The binder in this story covers a patch of strands and adjoining loops on a PDZ domain-containing protein from an unclassified Phenylobacterium. A leucine, a phenylalanine and a proline give the patch a hydrophobic surface, with polar and charged residues around it. The binder is an 89-residue miniprotein. All structures here are computed, and each verdict rests on a predicted interface score, with no affinity measured.

Target sequence: LNLPADIKGALVENVDQSSDAGTKGLRRGDVITRANDRAVIAPGDLAAVVDAAKKAGRTSVLVGVYRNGRTAFLPIKVSG

Starting binder: SSYEEEPLSEEEAEEAYDKLYEIALKYLDDYDIDFPPLYSKLVKSKNARIAAILRPKDKKDKDPNEYLLAYVYLDKNGKLRVKVVKKRN

Structure prediction before any mutation:
């Protein structure tokens, strides 16, 4: 997967196609660059946002996703 | 002539997606939000295009027949805009 040198984020390695994220179009090779109101520079950043959302009783996290030179966004359910 | 809709420039797309992201984040707790599929492009169009449908998750504080549409459109100066409009079934 070719990424511009200045793109940072959490690389999506595996997506269950039947999962919430998979049915919404997230795929292996996508890069998550934003989650809720935080930039995602490394996988730990995403994990922290997800953990905080679960502890707050929230049902979803919004993510910004980079693929093929484009950015899009996607609400992803968080399981308890 | 072409009937194909013109893709957004990189700058236009970034601005539009940032506005839609902020809207989605604002409503995320109270609405189920339906977006275009991942990798769908927003395109320039003379007609406003629906970019998201926001349906209330919880009917306690909201009219169950009321929902929100987020539109992307070009204004009279050709600038890309996003607006949210209240709708009723």
């Amino acid at each position: 997967l070719n990424l511009p040198a200045d793109i940072k984020g959490a690389l999506v390695e595996n997506v269950d196609q039947s999962s919430d994220a998979g049915t919404k179009g997230l795929r292996r090779g996508d890069v998550i660059t934003r989650a809720n109101d935080r930039a995602v520079i490394a996988p730990g950043d995403l994990a922290a946002v997800v953990d905080a959302a679960k502890k707050a009783g929230r049902t979803s996290v919004l993510v910004g996703v980079y693929r093929n030179g484009r950015t899009a966004f996607l609400p992803i359910k968080v399981s308890g | 002539s072409s009937y194909e809709e013109e893709p957004l420039s990189e700058e236009e797309a970034e601005e539009a997606y940032d506005k839609l992201y902020e809207i989605a984040l604002k409503y995320l707790d109270d609405y189920d939000i339906d977006f275009p599929p991942l990798y769908s492009k927003l395109v320039k169009s003379k007609n406003a295009r629906i970019a998201a449908i926001l349906r209330p998750k919880d009917k306690k504080d909201k009219d169950p027949n009321e929902y929100l549409l987020a539109y992307v459109y070009l204004d009279k100066n050709g600038k890309l805009r996003v607006k949210v409009v209240k709708k009723r079934n």

The binder's first helix lays Y17, L20, Y21, A24, L25 and L28 across the surface around target L62 and F73, and F35 joins them from its first strand. Binder D18 and D29 form salt bridges with target R34 and R58, respectively. Each variant is made from, and compared with, the working design, meaning the best so far.

## Variant 1: a shorter side chain at 25

Problem: What happens with L8K in a binder loop and L25V in the helix?

Solution: The variant is far inferior by the score. L25 rests against target N36, D37 and L62, while L8 has no steady contact. Valine is shorter and less suited to helices, which may matter, but the variant cannot be placed reliably on the target.

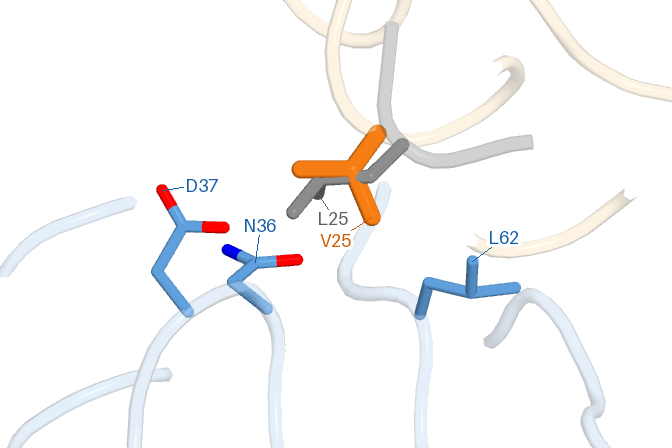
L25V beside target N36, D37 and L62, with the old side chain in gray, the new one in orange and target residues in blue. The close-ups each come from a single predicted structure, whose polar contacts are dashed; a bond that most other predictions lack is treated as absent in the text.

## Variant 2: lysine at 21

Problem: How does the binder fare with L8Y and Y21K?

Solution: By the score, it is inferior. Y21 touches target R34, N36, L62 and F73 and hydrogen bonds to the backbone of N36 and L62. A flexible, charged lysine probably cannot replace that ring and hydroxyl, though the new pose is uncertain and L8Y may contribute.

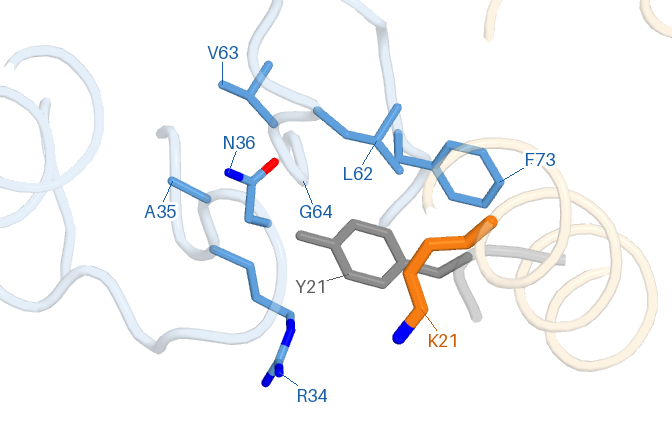
Y21K among target residues including R34, N36, L62 and F73.

## Variant 3: two helix swaps

Problem: What do Y17L and L25M do together?

Solution: They give an inferior score. L17 keeps tyrosine's contact with target F73 but loses T71, and M25 keeps target N36 and L62 but loses D37. Binder L20 also leaves target F73, and A24 leaves target L62, suggesting that the helix sits less snugly.

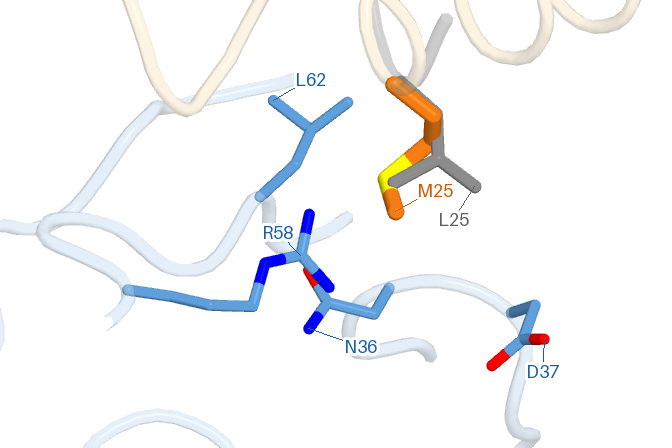
L25M with target N36, D37, R58 and L62.

## Variant 4: smaller hydrophobics

Problem: Where do L28A and F35L leave the design?

Solution: It ends up far inferior by the score, with no dependable pose. L28 normally covers target S60, V61 and L62, and F35 meets target F73 and P75. Trimming both plausibly removes too much nonpolar packing.

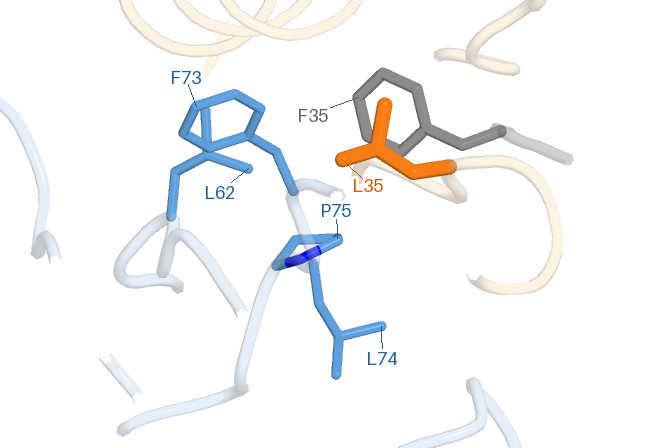
F35L near target L62, F73, L74 and P75.

## Variant 5: an isomer and an acid

Problem: How does L20I combine with L25E?

Solution: The score rates the pair far inferior. The prediction settles on no clear arrangement, but glutamate at 25 would put a negative charge near target D37 and the nonpolar L62. Isoleucine could also alter how position 20 meets target F73.

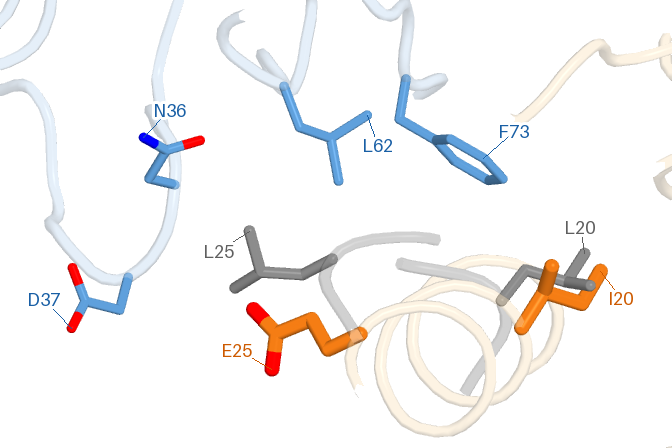
L25E and L20I, overlaid on the earlier pose, with target N36, D37, L62 and F73.

## Variant 6: two loop swaps

Problem: What follows from D29N and L38M?

Solution: This variant is inferior by the score. Neutral N29 gives up the salt bridge and only grazes target R58. M38 reaches target R67, A72 and L74, where leucine made little contact, but binder L20 and A24 lose their respective contacts with target F73 and L62. The added loop packing apparently does not offset the losses.

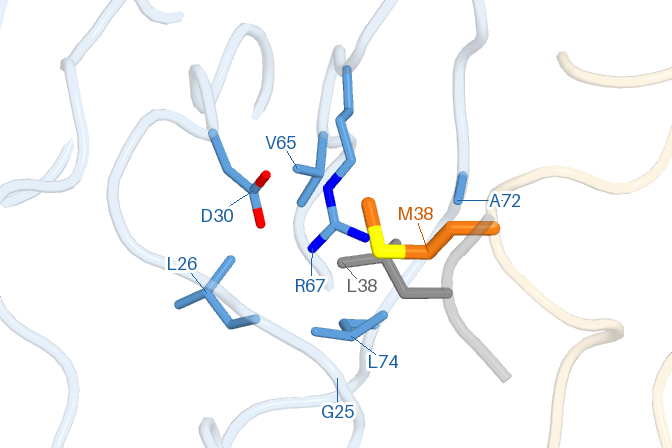
L38M among target residues including R67, A72 and L74.

## Variant 7: longer polar side chains

Problem: What is the effect of A24K with D29Q?

Solution: The result is far inferior by the score, and its position on the target is unresolved. A24 fits against target L62 and F73, a spot likely too tight and oily for lysine. D29Q also removes the charge that pairs with target R58.

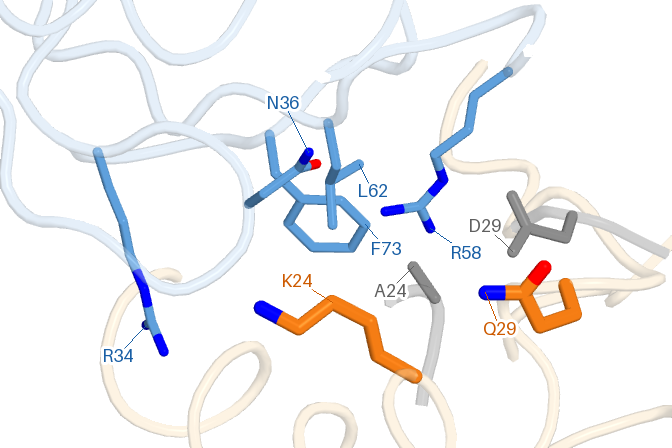
A24K and D29Q, overlaid on the earlier pose, near target R58, L62 and F73.

## Variant 8: alanine at 21

Problem: How do L8I and Y21A compare with the working design?

Solution: They score as far inferior, and no convincing complex emerges. Alanine lacks both the ring that meets target L62 and F73 and the hydroxyl available for backbone hydrogen bonds. Since L8 has no steady target partner, Y21A is the likelier cause.

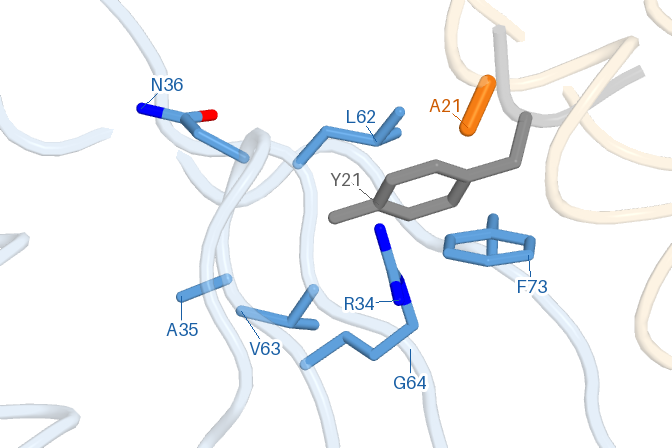
Y21A facing target R34, N36, L62, F73 and their neighbors.

## Variant 9: methionine and tryptophan

Problem: What comes of pairing Y17M with D29W?

Solution: The score is far inferior. The swaps remove an aromatic ring from beside target T71 and F73 and replace the partner of target R58 with a bulky, neutral group. Either could hurt, and there is no trustworthy pose to examine.

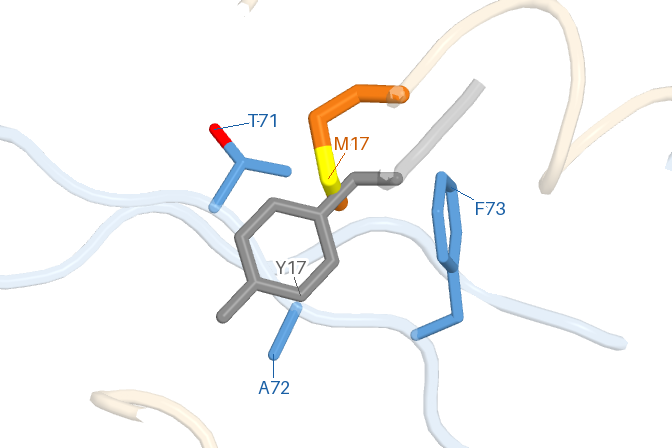
Y17M beside target T71, A72 and F73.

## Variant 10: glutamate and arginine

Problem: How does the design respond to L28E and the loop swap K41R?

Solution: It becomes far inferior by the score, with its placement in doubt. Glutamate would bring charge to where L28 lies against target S60, V61 and L62, which is probably costly. Arginine at 41 preserves a positive charge already close to target R70.

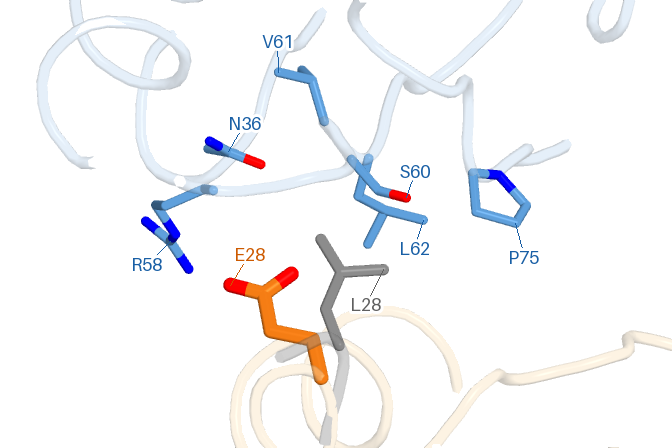
L28E, overlaid on the earlier pose, near target S60, V61, L62 and P75.

## Variant 11: neighbors at 35 and 36

Problem: What happens with F35M in the strand and P36I just beyond it?

Solution: This pair is superior by the score, and both swaps enter the working design. The pose shifts: M35 meets target A72 and F73, whereas F35 met F73 and P75. Binder Y17 now touches target A72 and hydrogen bonds to its backbone. Position 36 has no steady contact before or after. A flexible methionine, the removal of a rigid proline, or both may allow the new fit.

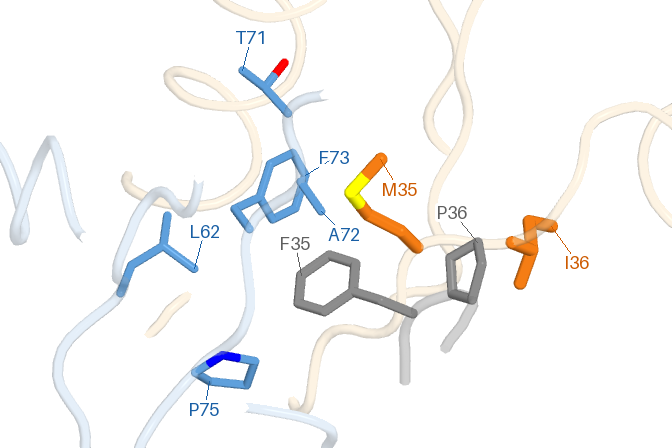
F35M and P36I with target L62, T71, A72, F73 and P75.

## Variant 12: nonpolar swaps at 21 and 35

Problem: On this new background, what do Y21M and M35L do?

Solution: By the score they are far inferior, and the binder has no well-defined placement. Methionine cannot reproduce the hydrogen bonds from Y21 to the backbone of target N36 and L62. Branched leucine may also fit target A72 and F73 less well than M35.

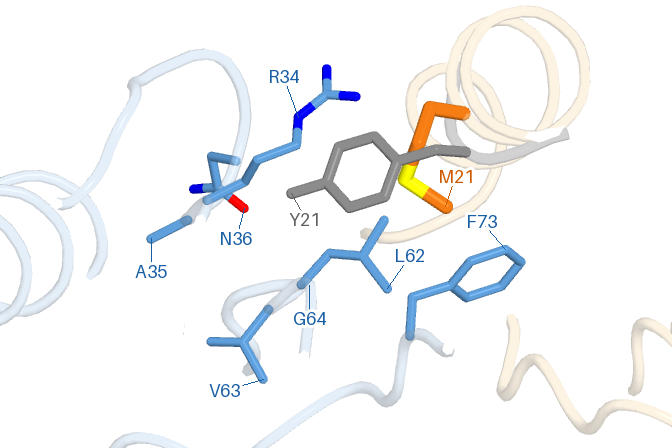
Y21M, overlaid on the earlier pose, near target R34, N36, L62 and F73.

## Variant 13: isoleucine and proline

Problem: How does L20I fare alongside the loop swap K57P?

Solution: The combination is far inferior by the score. I20 still touches target F73, and binder Y39 gains contact with target R70, but P57 loses lysine's hydrogen bond to target T59. That loss or a stiffer loop may be responsible, although L20I cannot be cleared.

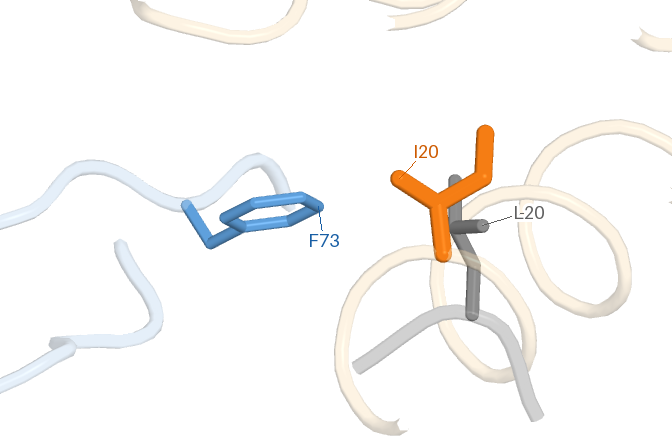
L20I next to target F73.

## Variant 14: changing loop charges

Problem: What do the binder swaps S45D and D61K bring?

Solution: They bring a superior score, and both are carried forward. Neither position steadily touches the target, before or after. Binder I33 gains contact with target F73, so the effect may be indirect, but the contacts do not explain how it arises.

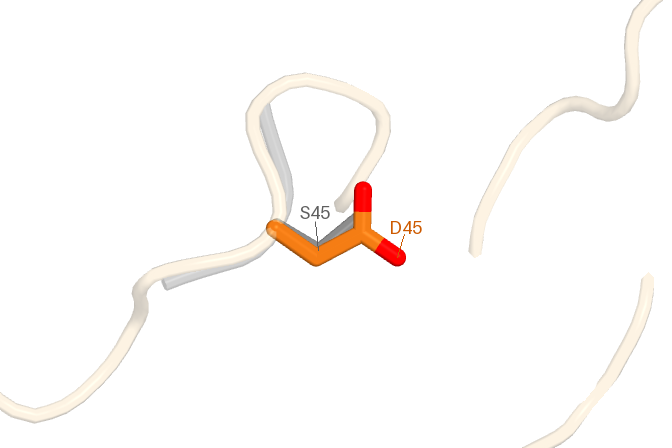
S45D, with no target residue near enough to draw.

## Variant 15: the end of the helix

Problem: What changes with L28V and D29Q?

Solution: The score is about level, so neither swap is kept. V28 holds on to target L62 and trades S60 and V61 for P75. Q29 replaces the salt bridge with packing against target R58 and S60 and hydrogen bonds to the backbone of T59 and S60. Binder K57 loses its bond to target T59, and the gains and losses seem to cancel.

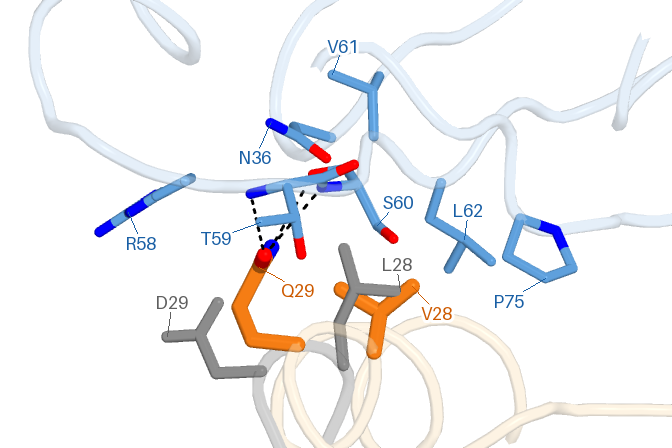
L28V and D29Q near target R58, T59, S60, L62 and P75.

## Variant 16: removing two acids

Problem: How does D29Q do when paired with E4G?

Solution: It roughly ties by the score, and the working design stands. Position 4, in a loop, has no steady target contact either way. Q29 still lies against target R58, suggesting that the salt bridge itself is dispensable here.

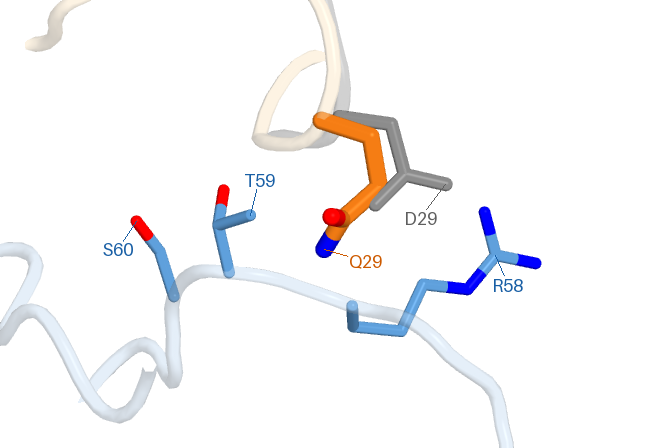
D29Q with target R58, T59 and S60.

## Variant 17: redistributing bulk

Problem: What results from A24L together with L28V?

Solution: The variant scores as far inferior. L24 touches target F73 but loses L62, while V28 meets target L62 and P75. Binder D29 gains hydrogen bonds to target T59, yet Y17 loses its packing and hydrogen bond with target A72, and I33 leaves target F73. Because L28V is tolerated alongside D29Q, the extra bulk at 24 is the stronger suspect.

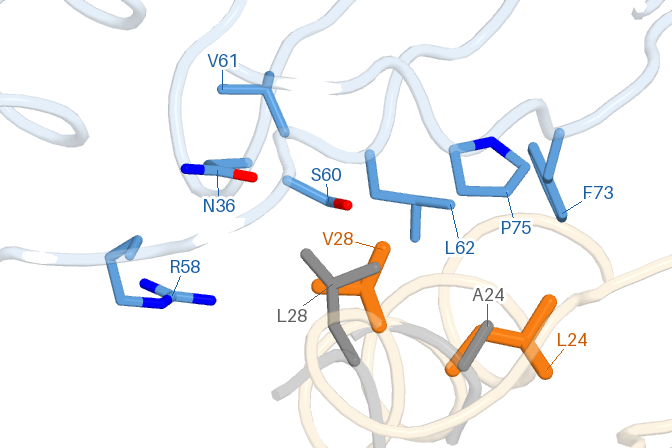
L28V and A24L near target S60, V61, L62, F73 and P75.

## Variant 18: leucine and phenylalanine

Problem: What about A24L with K62F in a binder loop?

Solution: Far inferior by the score, this variant yields no reliable pose. Binder K62 has no steady target contact, so crowding by L24 against target L62 and F73 is a plausible cause, though A24L is never tested alone.

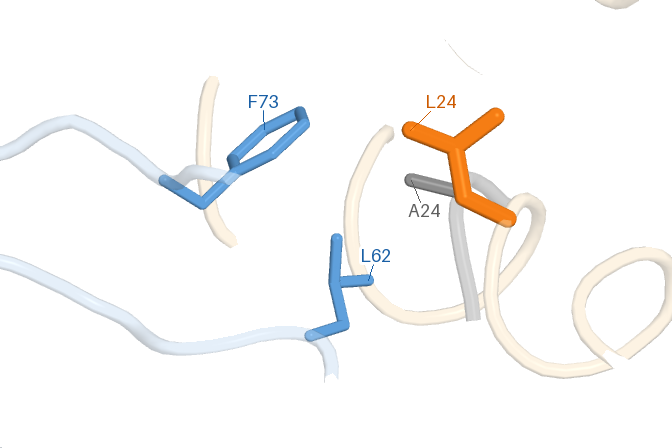
A24L beside target L62 and F73.

## What this target wants

The best design is variant 14, which carries F35M, P36I, S45D and D61K. It is far superior to the start by the score, and its interface is predicted with confidence.

Final binder: SSYEEEPLSEEEAEEAYDKLYEIALKYLDDYDIDMIPLYSKLVKDKNARIAAILRPKDKKKKDPNEYLLAYVYLDKNGKLRVKVVKKRN

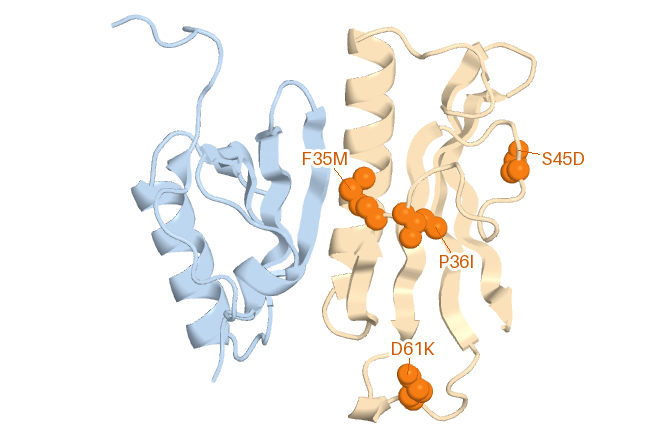
The whole final complex, with the target in pale blue, the binder in pale orange and side chains that differ from the start as orange spheres.

The predictions favor a helix with a closely fitted hydrophobic face over target L62 and F73. On the binder, that means a small alanine at 24, leucines at 20 and 25, and leucine or perhaps valine at 28. Tyrosines at 17 and 21 supply both ring packing and hydrogen bonds to the target backbone. From the strand, nonpolar I33 and M35 add cover over target F73, with M35 favored in combination with I36.

Around the rim, the favored design pairs binder D18 with target R34, D29 with target R58, and K57 with target T59, although glutamine also appears acceptable at 29. Loops outside the interface deserve attention too, as S45D with D61K shows.

Every variant contains two swaps, so lessons about single positions remain inferences. With that caution, the predictions argue against replacing the binder's tyrosines at 17 and 21, enlarging A24, putting charge at 21, 24, 25 or 28, trimming the hydrophobic face heavily, or placing proline at 57.